Substitutions in a minibinder directed at a DUF1318 domain

The target, a DUF1318 domain-containing protein from unclassified Alphaproteobacteria: MTAWAADPVIEQAKAMGVIGEKYDGYIGVVEQSRVTPDLQRRIDRVNSGRMAQYKDIGEKTGVALADVGIGMGEKLFARAESGEMLKPGPSDPWSKKP

The starting binder, of 88 residues: DSDYTSVYNFLDDFFGDDFFDPDDDPEDRAELRALLRRVGELASRVIARAEATGELDEELVEQIKEASQELFRKIRELREKRRRRRAA

The site lay mainly on the target's helices, from Gln53 to Ala78, with loop residues Tyr23, Gly62, Val63, Pro88 and Gly89 alongside. It offered the nonpolar side chains of Ile57, Val63, Val68 and Met72 among charged ones such as Lys60, Asp67, Glu74 and Lys75. The starting binder, which served as the first lead, met this surface with helix 1, the following loop and helix 3. All structures and outcomes here were predicted by computer, and none was measured in a laboratory.

1. As modelled, D1N/D3A/Y4H was a large loss for binding. Binder position 1 made no steady contact before or after. Ala3 grazed target Lys60 as Asp3 had, and His4 rested against it as Tyr4 had, while binder Lys65 lost its contact with target Gly62. Removing acidic groups near a lysine may have hurt, as may the smaller ring, but the contacts changed too little to explain the result or single out a substitution.

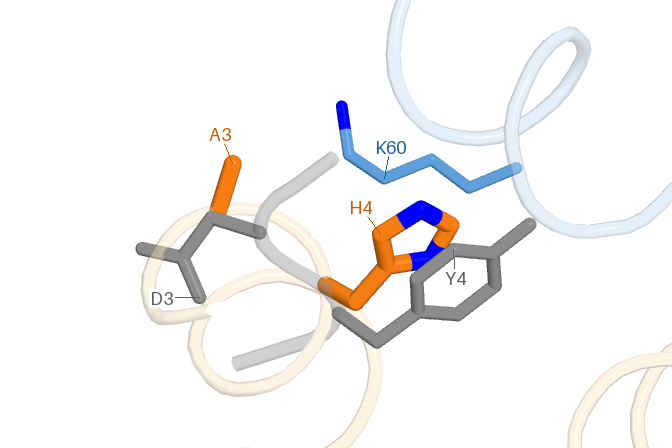
Y4H and D3A beside target Lys60, with old side chains in gray, new ones in orange and target residues in blue. The close-ups each come from a single predicted structure, whose polar contacts are dashed; the text goes by what most predictions agree on, which may be fewer bonds.

2. With D18P introduced, the predicted affinity of the binder for the target fell sharply. Asp18, in the binder's loop after helix 1, had formed a salt bridge with target Lys75, whereas proline made no steady contact. Binder Arg79 gained a contact with target Tyr23, evidently too little to compensate. Proline both removes the charge and restricts the backbone, and either could have mattered.

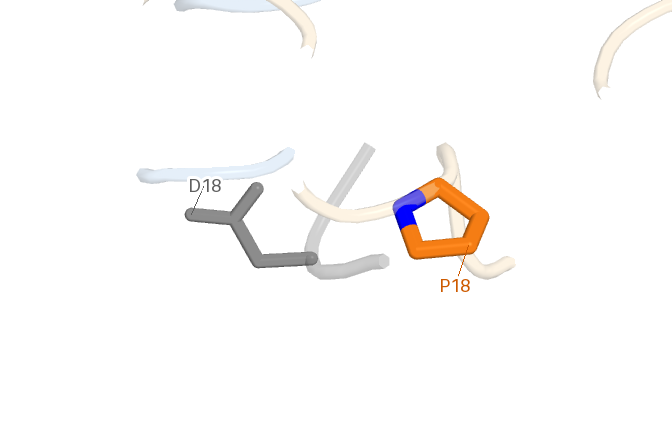
D18P, with the old binder laid onto the new pose and no target residue near enough to draw.

3. For the D18L variant, the computed strength of binding shrank greatly. The complex could not be placed with confidence, so no contacts could be assigned to the leucine. Leucine restricts the backbone far less than proline, yet it too is unable to pair with target Lys75. The missing negative charge was therefore a plausible common cause for candidates 2 and 3.

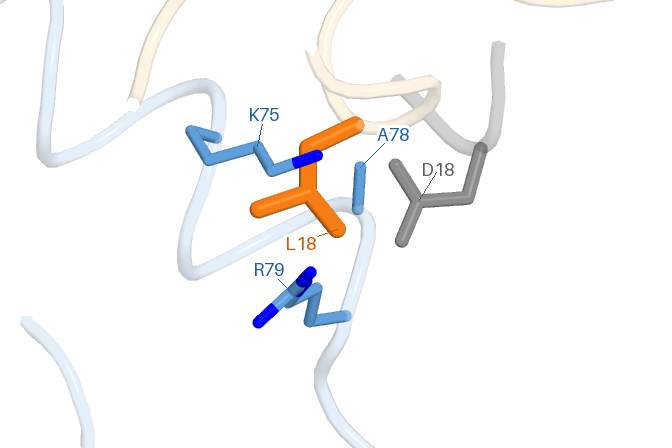
D18L laid onto the earlier design's pose, near target Lys75, Ala78 and Arg79.

4. K65M came out as a heavy loss for predicted binding. Lys65, in binder helix 3, had lain against target Thr61 and Gly62, but methionine made no steady contact and the binder shifted. Binder Gln69 and Arg79 lost their hydrogen bonds to the backbone of target Gly62 and Pro88, respectively, and binder Phe19 left target Glu74. Methionine has roughly the reach of lysine, so the charged tip may have helped position the helix, although it had formed no salt bridge.

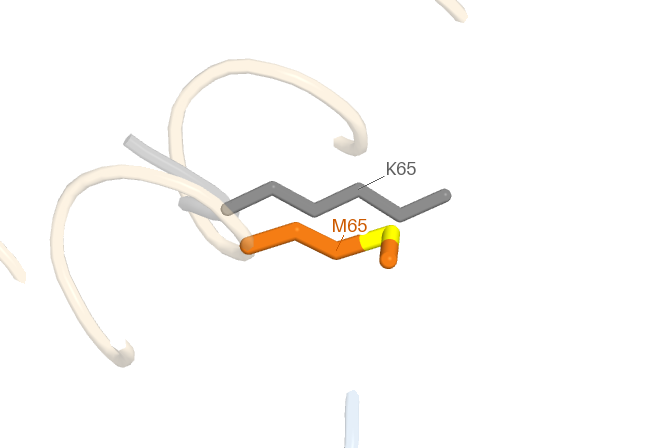
K65M, with the old binder laid onto the new pose and no target residue within drawing range.

5. Once R82M was introduced, the expected affinity dropped steeply. Arg82, farther along binder helix 3, had made a salt bridge with target Glu74. Methionine found no steady partner, and the binder adopted a different pose. A neutral side chain cannot complement a carboxylate's charge, which suggested that this ion pair had helped set the binder's orientation.

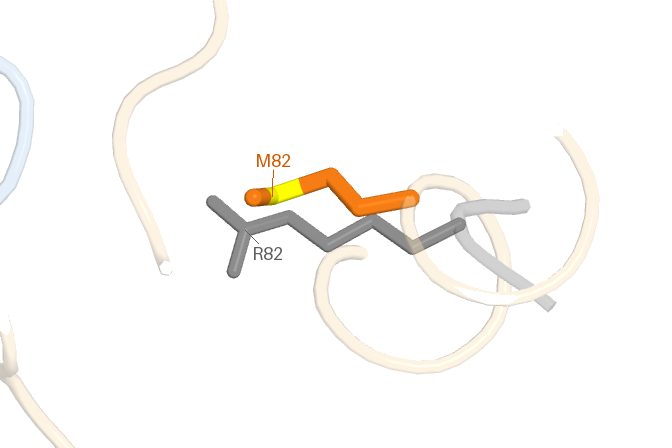
R82M, with the old binder laid onto the new pose and no target residue close enough to show.

6. For the G40L variant, the predicted strength of binding grew, and it became the current lead. Position 40, in binder helix 2, had no steady contact with the target as either residue. Elsewhere, binder Phe10 gained target Val68, binder Phe14 gained target Gly71, and binder Asp13 formed a salt bridge with target Arg79. Binder Phe15 and Ile75 lost their packing against target Met72 and Gly71, respectively. Leucine favors a helix far more than glycine does, so it may have acted indirectly, by steadying the fold behind the binding face.

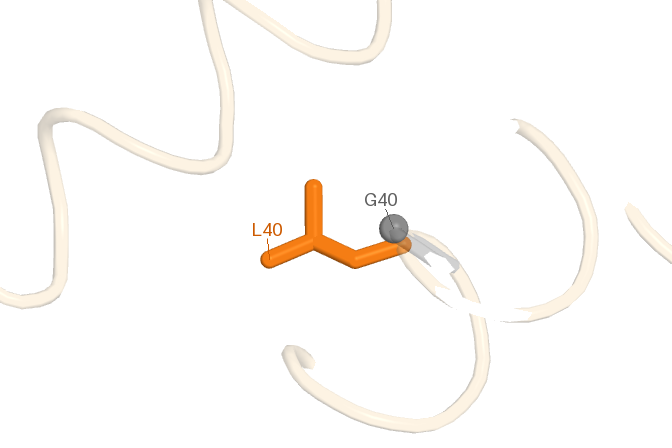
G40L, with no target residue near enough to draw.

7. By the prediction, S68V was a loss for binding. Serine and valine at this position in binder helix 3 both sat against target Thr61. However, binder Gln69 moved its hydrogen bond from the backbone of target Gly62 to that of Thr61, and binder Arg82 lost packing against target Glu74. The bulkier, branched valine may have nudged the helix out of place, and the current lead kept its serine.

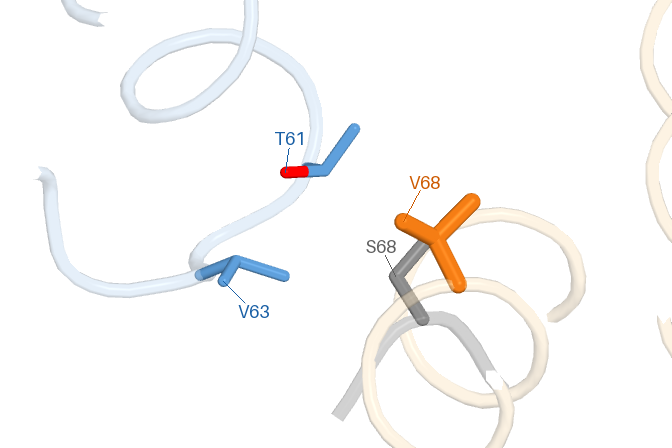
S68V beside target Thr61 and Val63.

8. With P22T introduced, the modelled affinity held steady. Neither proline nor threonine at this position in the binder's loop made steady contact with the target. The proline's rigidity appeared dispensable, but the substitution offered no advantage and was not kept.

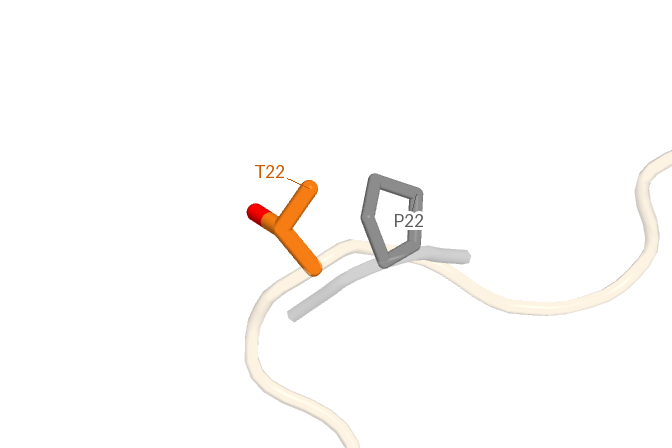
P22T, with no target residue within drawing range.

9. For the T5R/F14N/R79A variant, the computed strength of binding increased, and it replaced the current lead. Position 5 in binder helix 1 stayed clear of the target. Nearby, Phe14 had lain against target Gly71, Met72 and Lys75; Asn14 kept only Met72, while Gly71 gained binder Phe15 and lost binder Phe72. In helix 3, Ala79 still touched target Glu74 but gave up the arginine's contact with target Tyr23 and its hydrogen bond to the backbone of target Pro88. Binder Asp13 and Asp18 also lost salt bridges to the target's own Arg79. These mostly lost contacts did not explain the gain. Smaller side chains may have let the helices settle better, but no substitution could be credited alone.

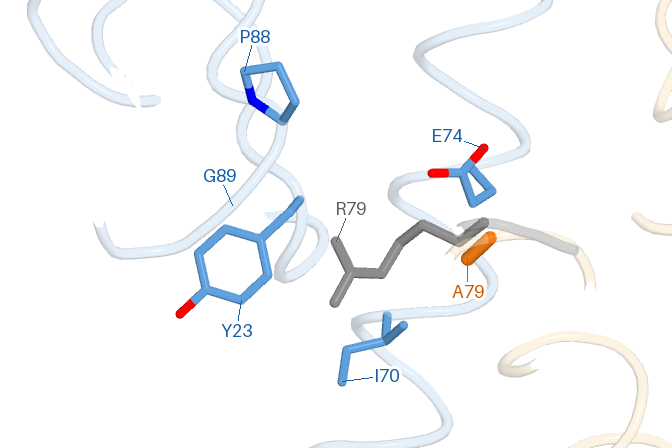
R79A among target Tyr23, Ile70, Glu74, Pro88 and Gly89.

10. S2I/D13E/D18E made little difference to predicted binding and was set aside. Binder Ser2 and Asp13 had only brushed target Lys60 and Lys75, respectively, and their replacements made no steady contact. Binder Asp18, by now just skimming target Lys75 and Ala78, became a glutamate that lay against target Arg79 and made a backbone hydrogen bond with it. Binder Asn14 also gained a hydrogen bond to target Lys75, and binder Arg82 one to the backbone of target Glu74. Unlike proline and leucine, glutamate preserved the charge at position 18, which may be why it was tolerated, although the lead had changed in between.

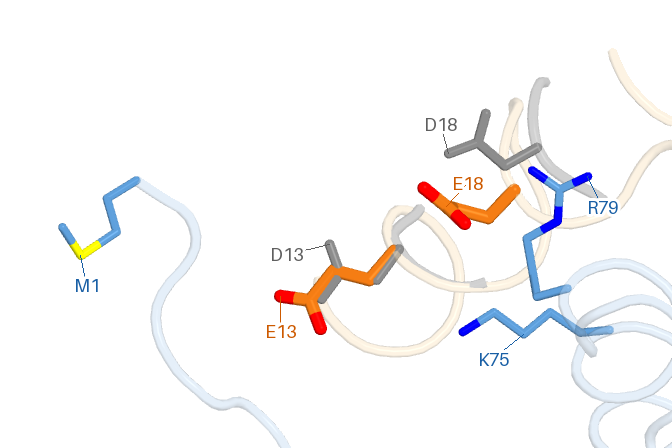
D18E and D13E, with target Met1, Lys75 and Arg79.

11. With S6N/D21E/D24E introduced, the expected affinity stayed about level, and the current lead stood. Ser6, in binder helix 1, had hydrogen-bonded to target Asp56 and Lys60, whereas Asn6 only grazed target Asp56 and Ile57. Binder Asp3 also lost its backbone hydrogen bond with target Lys60. In the binder's loop, Glu21 brought a like charge near target Glu74, and position 24 remained out of contact. The absence of a clear penalty suggested that these peripheral hydrogen bonds contributed little.

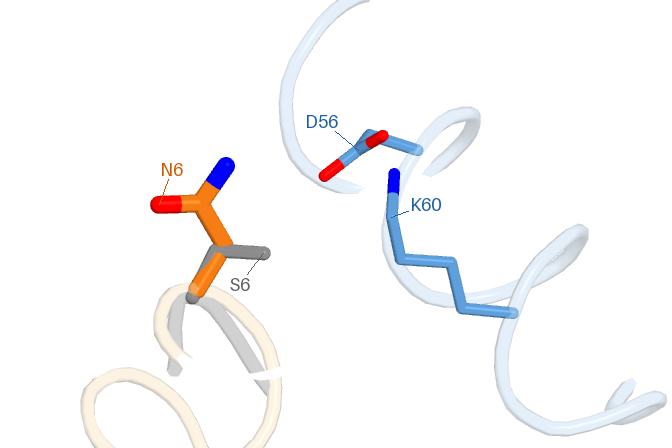
S6N beside target Asp56 and Lys60.

12. For the F19W variant, the modelled strength of binding persisted, and the substitution was not adopted. Like Phe19, the tryptophan in the binder's loop lay against target Glu74 and Lys75, and it added a hydrogen bond to the backbone of target Gly71. Binder Asp3 gained packing against target Lys60, and binder Asp13 a backbone hydrogen bond with target Lys75. Either ring can cover the aliphatic stems of these charged side chains, which was probably the position's main role.

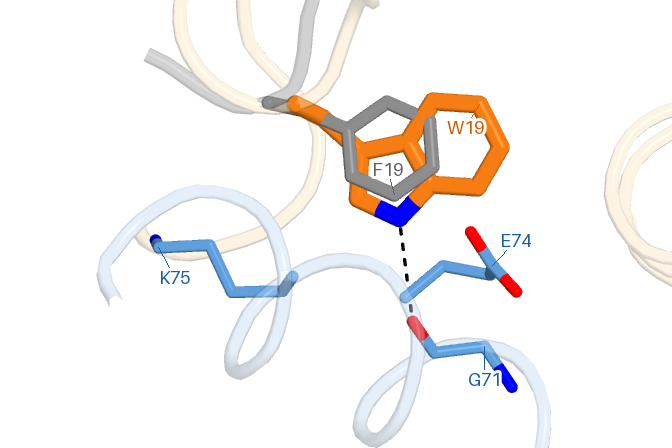
F19W beside target Gly71, Glu74 and Lys75.

13. Taken alone, D13E was neutral for computed binding and was left out. Asp13, in binder helix 1, had scarcely reached target Lys75, and Glu13 made a backbone hydrogen bond with it. No salt bridge formed despite the longer side chain, consistent with a position at the margin of the interface.

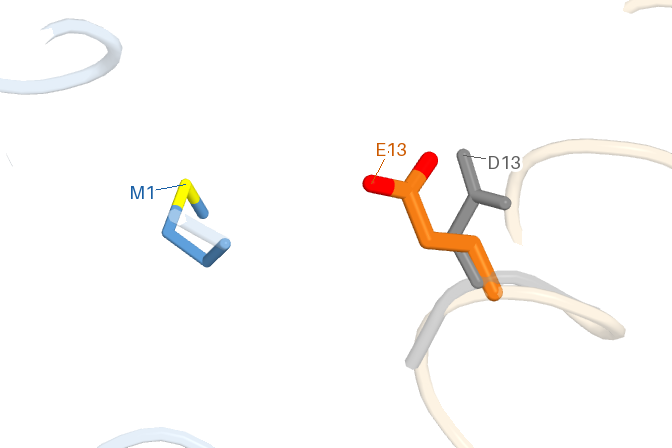
D13E with target Met1.

14. With N14D/S68N/R86K introduced, the predicted affinity fell far below that of the current lead. No reliable pose emerged. In the lead, binder Asn14 had touched target Met72, binder Ser68 had touched target Thr61, and binder Arg86 had formed a salt bridge with target Glu74. Aspartate would put a charge beside a nonpolar side chain, asparagine would add bulk where valine had already fared worse, and lysine would pair less extensively with a carboxylate. Any of these could have contributed.

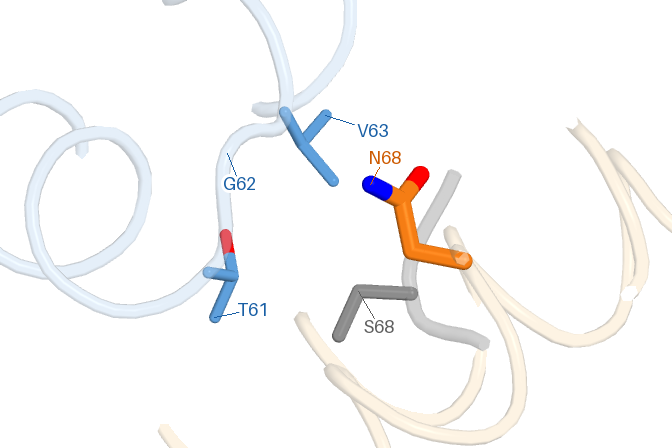
S68N beside target Thr61, Gly62 and Val63.

15. For the Y4E/F19E/K65N variant, the expected strength of binding shrank drastically. Again the binder could not be confidently placed. Binder Tyr4 had lain along target Lys60 and hydrogen-bonded to its backbone, binder Phe19 had covered target Glu74 and Lys75, and binder Lys65 had rested on target Thr61 and Gly62. The substitutions removed aromatic surface, put an acid where it might repel target Glu74, and replaced a lysine that had already proved sensitive. Their effects could not be separated.

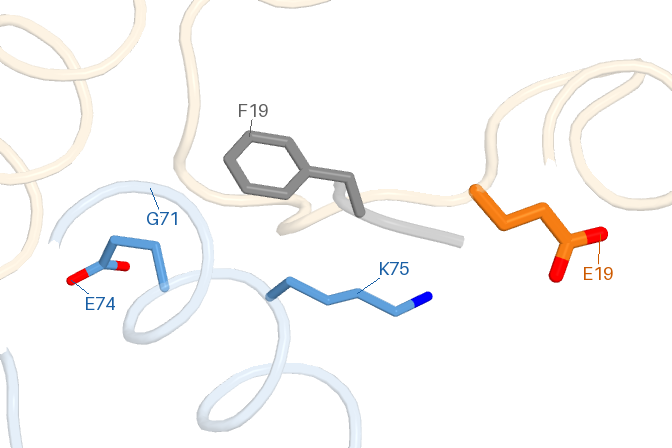
F19E laid onto the earlier design's pose, near target Gly71, Glu74 and Lys75.

16. In the model, F10E was a severe loss for binding. Phe10, in binder helix 1, had nestled against target Gln53, Ile57, Val68 and Met72, while glutamate made only a hydrogen bond to Gln53. The binder shifted, and its Asp3, Tyr4 and Ser6 lost their hydrogen bonds with target Lys60. A carboxylate is costly to bury and cannot replace a ring on a largely nonpolar patch, so Phe10 probably anchored this helix.

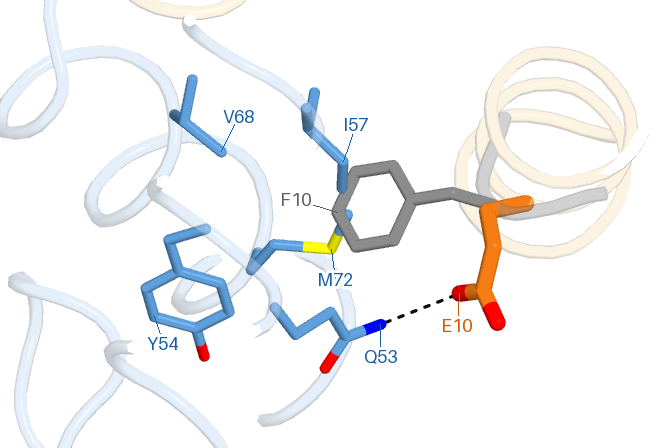
F10E among target Gln53, Tyr54, Ile57, Val68 and Met72.

17. With D13N introduced, the computed affinity was essentially unchanged, and the current lead was retained. Where binder Asp13 had only brushed target Lys75, asparagine made a backbone hydrogen bond with it, and binder Asp3 gained packing against target Lys60. Since aspartate, glutamate and asparagine performed alike, charge at position 13 appeared unimportant in this lead.

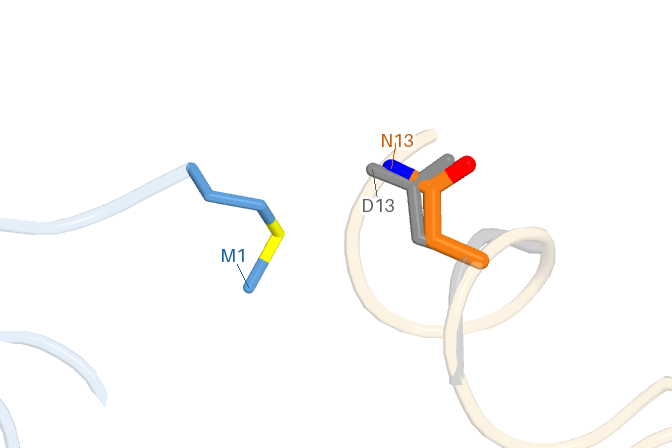
D13N with target Met1.

18. For the F15L/F72V/I75M variant, the predicted strength of binding declined sharply. In binder helix 1, Leu15 lost the contact that Phe15 had made with target Gly71. In helix 3, Val72 kept target Val63 and Asp67 but no longer reached Val68, while Met75 settled against target Gly71, which Ile75 had only grazed. Binder Asp18 and Ile64 gained contacts with target Arg79 and Thr61, respectively. Losing the aromatic rings probably left the interface underfilled, though no substitution was tested alone.

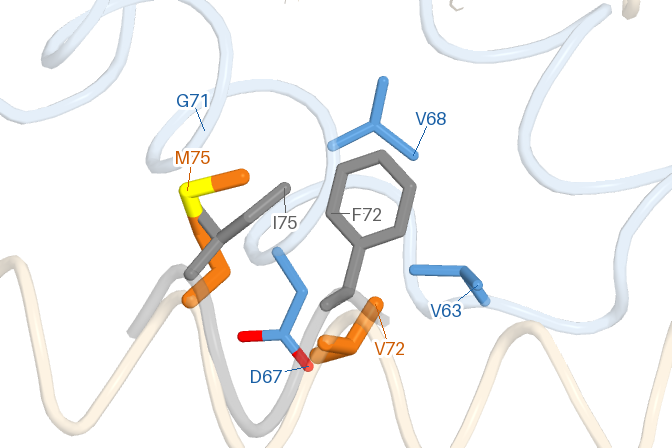
F72V and I75M beside target Val63, Asp67, Val68 and Gly71.

The best design was candidate 9, which carried T5R/F14N/G40L/R79A. Its interface was predicted with confidence, and its modelled binding was far better than that of the starting binder.

The final sequence: DSDYRSVYNFLDDNFGDDFFDPDDDPEDRAELRALLRRVLELASRVIARAEATGELDEELVEQIKEASQELFRKIRELAEKRRRRRAA

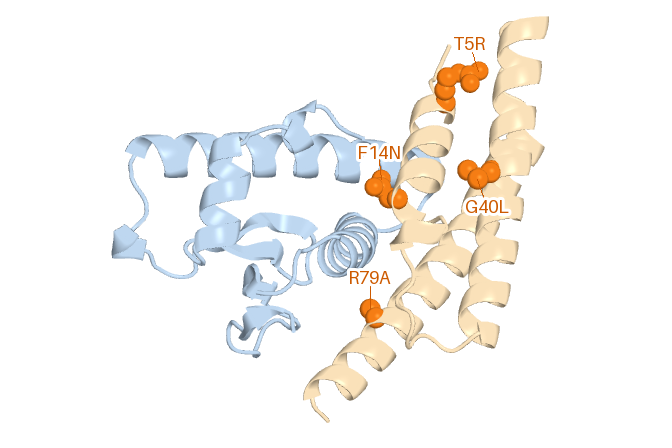
The whole final complex, with the target in pale blue, the binder in pale orange and side chains that differ from the start as orange spheres.

For this target, the predictions favored an aromatic center bordered by complementary charges. Binder Phe10, on the patch around target Ile57, Val68 and Met72, was the clearest nonpolar anchor. Combined substitutions also argued, less directly, for keeping binder Phe72 over target Val63 and Val68, Phe15 at target Gly71 and Tyr4 along target Lys60. Either phenylalanine or tryptophan served at binder position 19, over target Glu74 and Lys75.

Around that center, the predictions favored arginine at binder position 82 opposite target Glu74, an acidic residue at 18 near target Lys75 and Arg79, and lysine at 65 with a small serine at 68 against target Thr61. Binder Arg76 and Arg86 paired with target Asp67 and Glu74, respectively, but were never tested alone. Leucine was preferred to glycine at binder position 40, away from the interface, and Arg5, Asn14 and Ala79 were favored as a set. The changes to avoid were a charge on the nonpolar patch, nonpolar replacements at binder positions 18, 65 and 82, added bulk at 68, and probably shrinking the rings at 15 and 72 together. Extra hydrogen bonds at the margins brought no predicted gain.